# Antibody Fv variants against the RNA-binding protein KhpA

The target was the RNA-binding protein KhpA from Sporolactobacillus.

Target sequence: MEELIKAIVFPLIDDHEHVQIEKQEEPDHVTYVLTVAKQDMGKVIGRHGSVAEAVRTVVSAVGSAKGLDVRFLIRE

Starting Fv, numbered sequentially along each chain: VH: EVQLLESGGGLVQPGGSLRLSCAASGITGFGDYDMYWVRQAPGKGLEWIGSIWGGSSSNTYYADSAKGRFTISRDNSKNTLYLQMNSLRAEDTAVYYCARGLDPDTLAFDLWGQGTLVTVSS VL: DIQMTQSPSSLSASVGDRVTITCQASESYLDYNLAWYQQKPGKAPKLLIYRVDDLQSGVPSRFSGSGSGTDFTLTISSLQPEDFATYYCQQGYYDGTLIVTFGGGTKVEIK

The two are predicted to dock like this:
């Protein structure tokens, strides 16, 4: 999962050194929290949230194929 | 100076209609900004009513309280945003603000008009 | 829809006090589009903070934002007389549509 998120995000951003992905496990779901540099926030969100929504869709679909509820959050 | 100015508010009876305008001045590229309507009933908090995208698409979105009764439109050649309100109810009484989106990837409103009062009363 | 519960609804504080206002989302949030606004009586709201912790241009550095998940905080490090106002949090997200929700507001009174 982390490699998939990086594969989508790294081509879009400038500062790869600030990228962090935290996995937060809960009893009924898993959340991946992406941290990026402030200058890259707009690039991973996209116009009207289009990039963030696309990443969430892919992450959720991969999770569902494994019988997991997987969620995705972005922060700076 | 960059400014938004709402107009068209007033007293209207329940079931009536009203059209609000929001004139933008000093804004380069008005057509590229997402625009928003937010209302505030007397003594109450802020309520988002709806939005319209900037750019080549003019997609509109509405709060449940406005769906089917209110229509947002814009005329980018006049730097003007509109709110058409139909089937007005007493609970629509509020100050109506227009607001500009900071940019398309950020849901925050960095410029607001002064507001226009709509009173719905018999 | 995500609901925003803002607390306290009102507070009184002295000039120089550290003031903390909280905003709680009903669900974990998707893309951290959380903003804070200041509104003085008879005036339109003014943007203070966007994307949780980004300070808007022209806003004094005594204002700061923080938080993650469902819990968010606006802090005024040293309250000034001009900070008497009502404060609102606002979230927004895209999920096939656009949803924008404001908190109920926090009135700050200066003693």
């Amino acid at each position: 999962m982390e490699e998939l998120i990086k594969a989508i995000v790294f081509p879009l951003i400038d500062d790869h050194e600030h990228v962090q992905i935290e996995k937060q496990e809960e009893p009924d779901h898993v959340t991946y929290v992406l941290t990026v540099a402030k200058q890259d926030m707009g690039k991973v969100i996209g116009r009207h949230g289009s990039v963030a929504e696309a990443v969430r869709t892919v992450v959720s679909a991969v999770g569902s194929a494994k019988g997991l509820d997987v969620r995705f959050l972005i922060r700076e | 100076e960059v400014q938004l100015l709402e107009s068209g508010g007033g007293l209207v009876q329940p079931g009536g209609s009203l059209r609000l305008s929001c004139a933008a001045s000093g804004i380069t590229g008005f057509g590229d900004y997402d625009m928003y309507w937010v209302r505030q009933a007397p003594g109450k908090g802020l309520e988002w009513i709806g939005s319209i995208w900037g750019g080549s698409s003019s997609n509109t979105y509405y709060a449940d309280s406005a769906k089917g009764r209110f229509t947002i439109s814009r005329d980018n050649s006049k730097n003007t945003l509109y709110l058409q309100m139909n089937s007005l109810r007493a609970e629509d009484t509020a100050v109506y603000y227009c607001a500009r989106g900071l940019d398309p990837d950020t849901l925050a409103f960095d410029l607001w008009g002064q507001g226009t009062l709509v009173t719905v009363s018999s | 829809d995500i609901q925003m519960t803002q607390s306290p609804s009102s507070l009184s504080a002295s000039v120089g006090d550290r003031v903390t206002i909280t905003c709680q989302a009903s669900e974990s949030y998707l893309d951290y589009n959380l903003a804070w606004y200041q509104q003085k009586p008879g005036k339109a709201p003014k943007l203070l903070i966007y994307r949780v912790d980004d300070l808007q241009s022209g806003v004094p550095s005594r204002f700061s934002g923080s938080g993650s998940g469902t819990d968010f905080t606006l802090t005024i490090s040293s309250l000034q007389p001009e900070d008497f106002a009502t404060y609102y949090c606002q979230q927004g997200y895209y999920d096939g549509t656009l949803i924008v929700t404001f908190g109920g507001g926090t009135k700050v009174e200066i003693k």

All structures and effects reported here are a structural model's predictions and have not been checked by experiment.

## 1. VH P104L, VL Y94S and VL G96E

The first variant combined VH P104L with VL Y94S and G96E, and its predicted binding was much weaker than that of the starting design. VH Pro104 in CDR-H3 had rested against the target's Arg47 and His48, with a backbone-to-backbone hydrogen bond to His48. In CDR-L3, VL Tyr94 had also packed against His48, while VL Gly96 grazed target Glu53.

The model could not place the variant reliably. Leucine may have loosened CDR-H3, serine removed an aromatic surface, and glutamate may have repelled Glu53, but these effects could not be separated. The starting design remained the current lead.

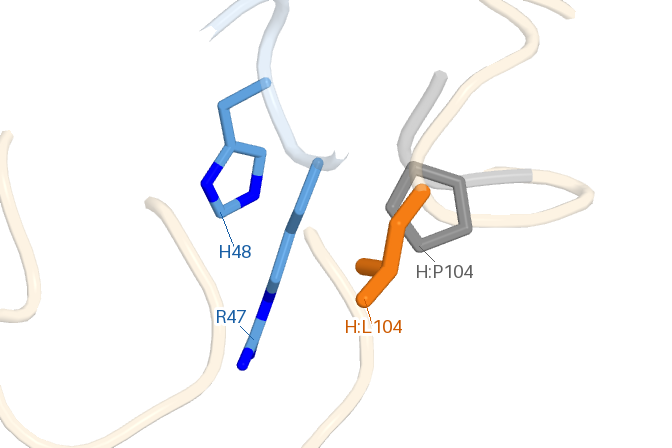
VH P104L is shown with target Arg47 and His48, with the old side chain in gray, the new one in orange and target residues in blue. In every panel, a dashed line is a polar contact in that particular model; some don't hold up in repeat predictions, and the text doesn't count them.

## 2. VL D54V

VL D54V, in CDR-L2, was predicted to destabilize the complex. VL Asp54 had packed against target Lys38 and formed a salt bridge with it, although it also lay near the like-charged Glu76. No dependable pose emerged with valine. Losing a polar partner for Lys38 probably cost more than relieving the repulsion gained, and the mutation was dropped.

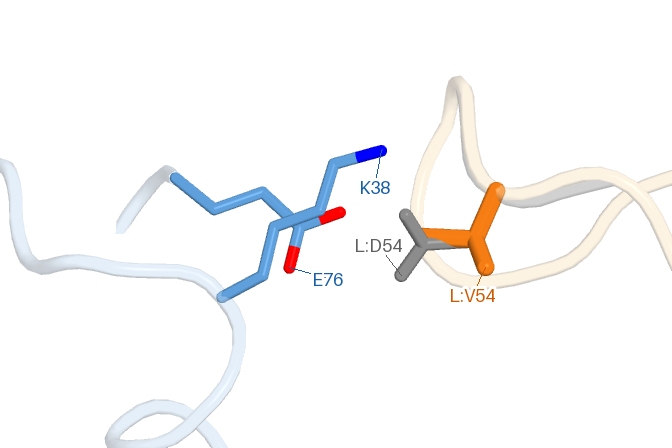
VL D54V is overlaid on the current lead's pose beside target Lys38 and Glu76.

## 3. VL D31E, D53R and D54Q

With VL D31E, D53R and D54Q together, the Fv was more likely to bind, by the model. In CDR-L1, VL Asp31 had only brushed target Ile45 and Ile74, whereas the longer Glu31 reached Arg75 on a target strand and formed a salt bridge. In CDR-L2, VL Arg53 made no consistent contact, but it removed an acid that had sat close to target Glu76. VL Gln54 exchanged the salt bridge to Lys38 for hydrogen bonds to both Lys38 and Glu76, as a neutral amide can both donate and accept.

Elsewhere, VL Arg51 gained a salt bridge to Glu76, and VL Tyr32 settled against target Ala52. Better charge matching was a plausible explanation, although no single mutation could be credited. All three were carried into the new lead.

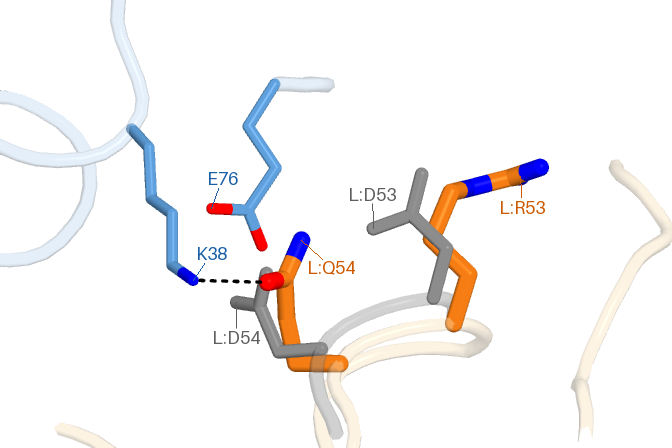
VL D54Q and D53R are shown with target Lys38 and Glu76.

## 4. VH D34E, P104V and D105N

Combining VH D34E, P104V and D105N made predicted binding much weaker than in the current lead. VH Asp34 in CDR-H1 had hydrogen-bonded to target His48, and VH Pro104 had bonded to the backbone of the same residue. VH Asp105 had lain against target Gly42, Ile45 and Gly46.

The variant had no trustworthy pose. A longer acid may have misaligned the bond to His48, and valine lacks proline's restraint on the backbone. The share due to each mutation, including the change to asparagine, was unresolved, and none was kept.

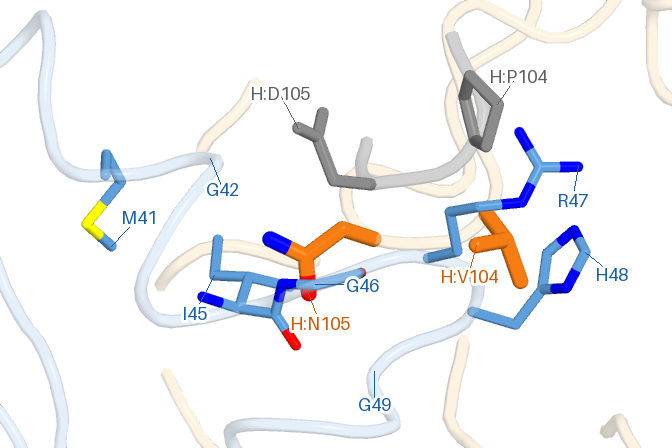
VH D105N and P104V are overlaid on the current lead's pose, near target residues including Gly42, Ile45, Gly46, Arg47 and His48.

## 5. VH G54N and VL Q54Y

The variant carrying VH G54N and VL Q54Y was far less likely to bind, by the model. VH Gly54 in CDR-H2 had made only marginal contact with target Arg47, while VL Gln54 had hydrogen-bonded to Lys38 and Glu76. The model found no convincing placement for this variant. A bulky, rigid tyrosine may have been unable to reproduce the glutamine's bonds, though the asparagine could also have contributed. The current lead was retained.

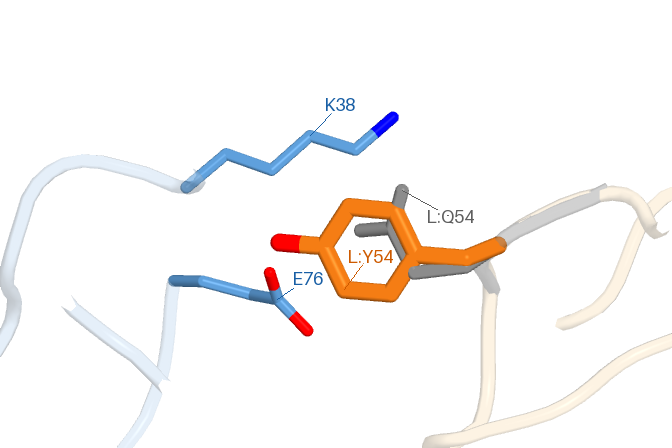
VL Q54Y is overlaid on the current lead's pose beside target Lys38 and Glu76.

## 6. VL Y94W

VL Y94W, in CDR-L3, was predicted to stabilize the complex. VL Tyr94 had packed against His48 and Gly49 in the target loop. Tryptophan kept those contacts and extended to Ile45 in the preceding helix. Neighboring VL Asp95 came into contact with target Glu53, while VL Tyr32 lost its contact with Ala52. The larger indole ring probably covered this surface more fully, helped by the absence of a side chain on Gly49. This variant became the current lead.

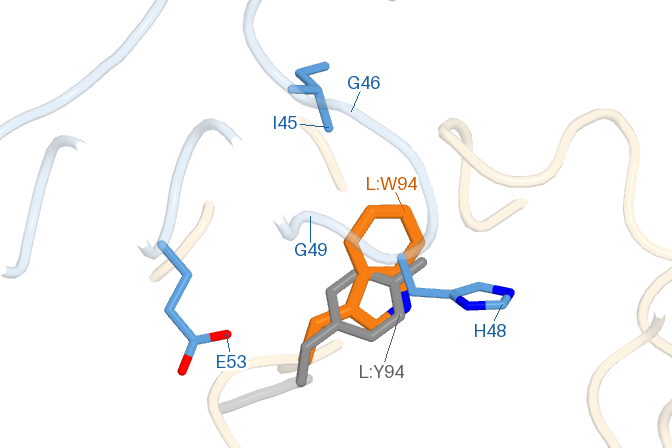
VL Y94W is shown with target Ile45, Gly46, His48, Gly49 and Glu53.

## 7. VH P104L

Tested alone, VH P104L left predicted binding much weaker. The proline had packed against target Arg47 and made the backbone hydrogen bond to His48, and no reliable pose was obtained with leucine. Proline's ring probably held CDR-H3 in the shape needed for that bond. This reading also fitted variants 1 and 4, both of which had replaced it. Pro104 was kept.

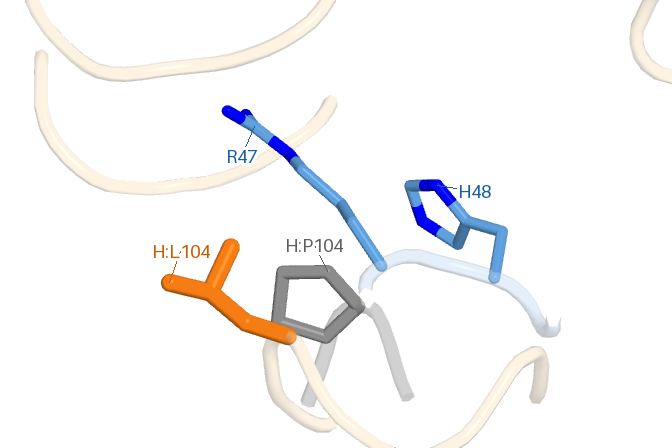
VH P104L is shown with target Arg47 and His48.

## 8. VH G54I and D105Y

Predicted binding was stronger with VH G54I and D105Y. VH Ile54 lightly touched target Arg47 and His48, where glycine had grazed only Arg47. In CDR-H3, VH Asp105 had contacted Gly42, Ile45 and Gly46; Tyr105 lay against Gly42, Gly46 and Arg47 instead. VL Trp94 lost its contact with Ile45.

Glycines leave the backbone exposed to a flat aromatic ring, and tyrosine can also pack along an arginine side chain. That made Tyr105 a plausible source of the gain, but it was not tested apart from Ile54. Both entered the current lead.

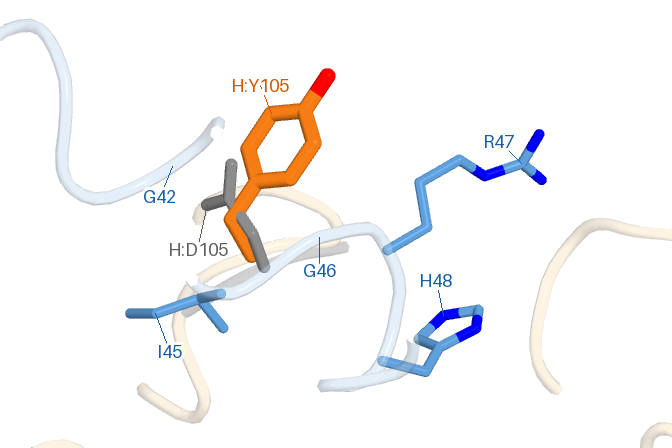
VH D105Y is shown with target Gly42, Ile45, Gly46, Arg47 and His48.

## 9. VH Y105R

VH Y105R was predicted to destabilize the complex severely. The tyrosine had covered target Gly42, Gly46 and Arg47, and the arginine variant could not be positioned with confidence. Loss of the ring alone seemed an incomplete explanation, since aspartate had served here in earlier leads. A positive charge near the target's Arg47 and Lys43 was probably also unfavorable. Tyr105 stayed.

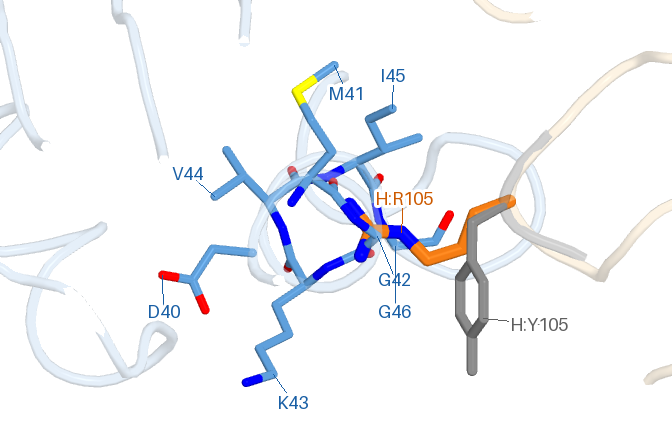
VH Y105R is overlaid on the current lead's pose beside the target segment from Asp40 to Gly46.

## 10. VL L30I and W94Y

VL L30I together with the reversion W94Y gave much weaker predicted binding. In CDR-L1, VL Leu30 had grazed target Arg56, and isoleucine made no lasting contact. VL Trp94 had packed against His48 and Gly49, whereas tyrosine only skimmed His48 and Glu53.

Other contacts shifted too. VL Glu31 packed against target Leu73 instead of Arg75, VL Tyr32 moved from Ile74 to Ala52, and VL Gln54 no longer packed against Lys38. VL Arg53 approached the like-charged Arg75. The result agreed with the preference for tryptophan in variant 6, but the branched isoleucine may also have disturbed CDR-L1. Neither mutation was adopted.

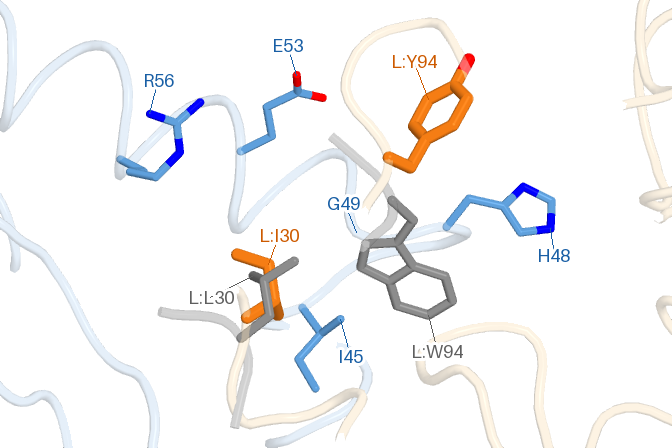
VL W94Y and L30I are shown with target Ile45, His48, Gly49, Glu53 and Arg56.

## 11. VH W53H, VH Y105S and VL Q54D

By the model, VH W53H, VH Y105S and VL Q54D made the Fv far less likely to bind. VH Trp53 in CDR-H2 had packed against target His48, VH Tyr105 against Gly42, Gly46 and Arg47, and VL Gln54 against Lys38 and Glu76. The variant's pose was too uncertain to interpret. Smaller VH side chains presumably offered less packing surface, and the restored aspartate may again have repelled Glu76. Their separate effects were unknown, and the current lead stood.

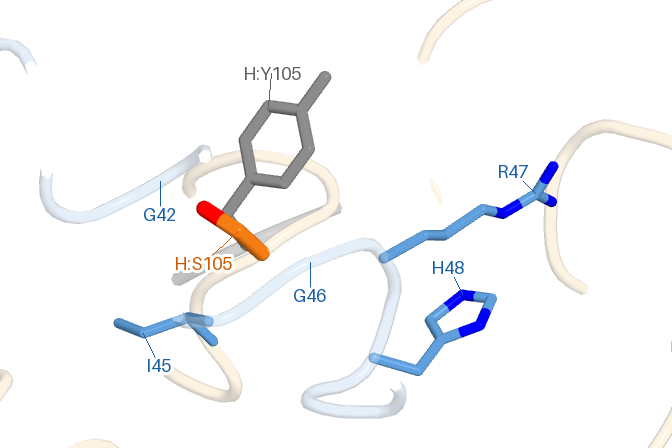
VH Y105S is shown with target Gly42, Ile45, Gly46, Arg47 and His48.

## 12. VH W53R and VL L30V

Pairing VH W53R with VL L30V was predicted to destabilize the complex greatly, and no credible pose emerged. Arginine removed the indole that had lain against target His48 and introduced a positive charge near Arg47. VL Leu30 had only brushed Arg56, so its contacts explained little, although the earlier β-branched replacement there had also been part of a poor variant. Both mutations were discarded.

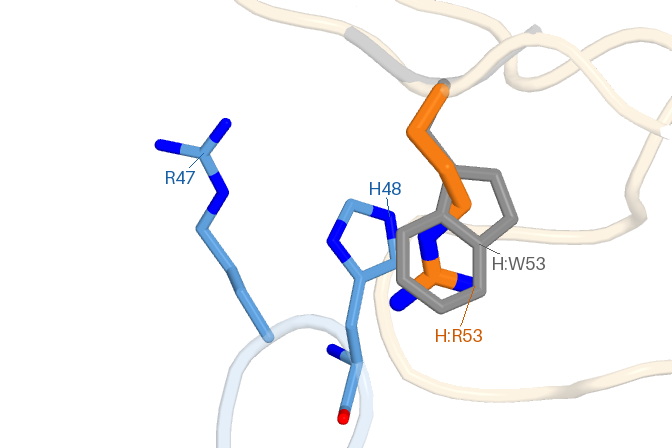
VH W53R is overlaid on the current lead's pose beside target Arg47 and His48.

## 13. VH D34N and VL S28Q

For VH D34N with VL S28Q, predicted binding was much weaker. VH Asp34 had packed against and hydrogen-bonded to target His48, while VL Ser28 in CDR-L1 had only a glancing contact with Leu73. The model did not settle on a pose. Asparagine is similar in size to aspartate but is a weaker hydrogen-bond acceptor, which may have mattered at His48. An effect of the glutamine could not be excluded, and the current lead was unchanged.

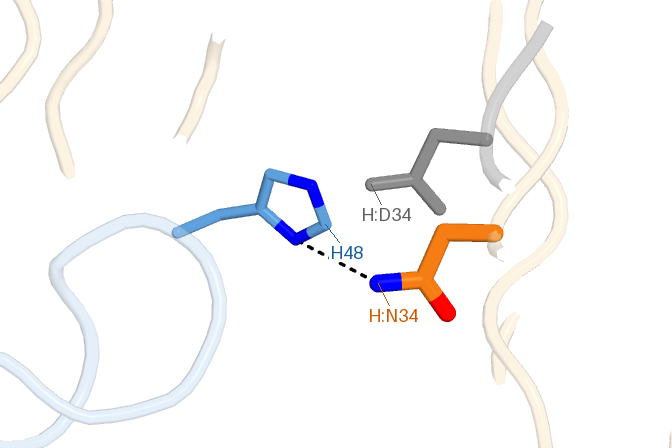
VH D34N is shown with target His48.

## 14. VH D34G

VH D34G alone made the Fv much less likely to bind, by the model. Glycine removed the side chain that had bonded to and packed against target His48, and the variant could not be placed dependably. Together with the glutamate and asparagine variants, this suggested that both the length and the charge of aspartate suited the site. Asp34 was retained.

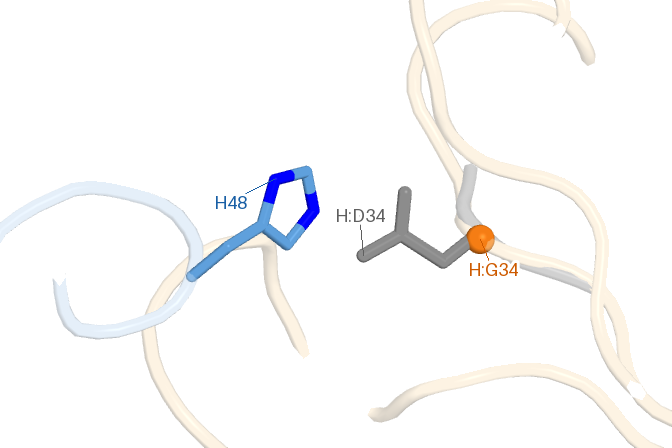
VH D34G is overlaid on the current lead's pose beside target His48.

## 15. VL E31Q and Y50F

VL E31Q combined with Y50F was predicted to destabilize the complex substantially. VL Glu31 had formed a salt bridge with target Arg75, and the framework residue VL Tyr50 had lightly touched Lys38. No reliable pose was found. Neutralizing the glutamate was the more evident chemical loss, but removal of the tyrosine hydroxyl was not tested separately. Neither mutation was carried forward.

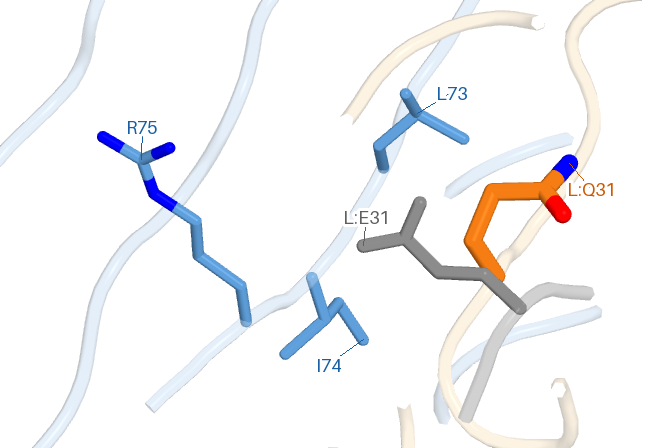
VL E31Q is shown with target Leu73, Ile74 and Arg75.

## Final design and target preferences

Variant 8 was the best design overall, carrying VH G54I and D105Y and VL D31E, D53R, D54Q and Y94W. Its predicted binding was much stronger than that of the starting Fv, and its interface was modelled with confidence.

Final Fv: VH: EVQLLESGGGLVQPGGSLRLSCAASGITGFGDYDMYWVRQAPGKGLEWIGSIWIGSSSNTYYADSAKGRFTISRDNSKNTLYLQMNSLRAEDTAVYYCARGLDPYTLAFDLWGQGTLVTVSS VL: DIQMTQSPSSLSASVGDRVTITCQASESYLEYNLAWYQQKPGKAPKLLIYRVRQLQSGVPSRFSGSGSGTDFTLTISSLQPEDFATYYCQQGYWDGTLIVTFGGGTKVEIK

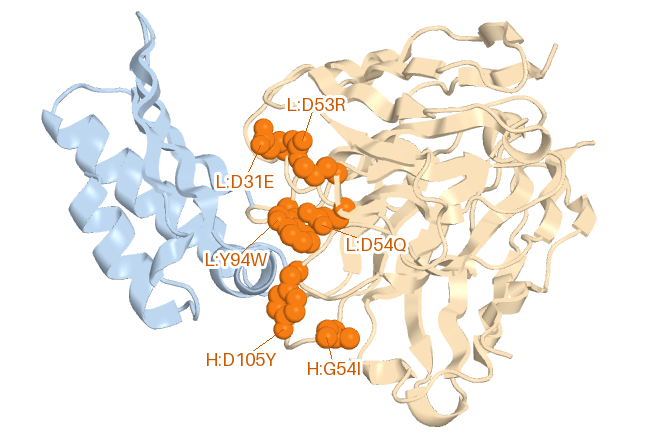
The final complex is shown with the target in pale blue, the Fv in pale orange and the side chains that differ from the start as orange spheres.

The predictions favored a binder that surrounded the target loop containing His48. That histidine was met by a short acid at VH 34, a backbone hydrogen bond from the proline at VH 104, and large aromatic rings at VH 53 and VL 94. Tyrosine at VH 105 suited the adjoining Gly42, Gly46 and Arg47, while VL Tyr32 covered the hydrophobic Ile45 and Ile74.

Around this core, the model favored matching the target's charges: VL Glu31 with Arg75, VL Arg51 with Glu76, VL Asp95 with Arg56, and a neutral glutamine at VL 54 between Lys38 and Glu76. The clearest changes to avoid, each tested alone, were glycine at VH 34, leucine at VH 104, arginine at VH 105 and valine at VL 54. Combined mutations argued more tentatively against acids near Glu76, β-branched residues at VL 30 and replacement of VH Trp53.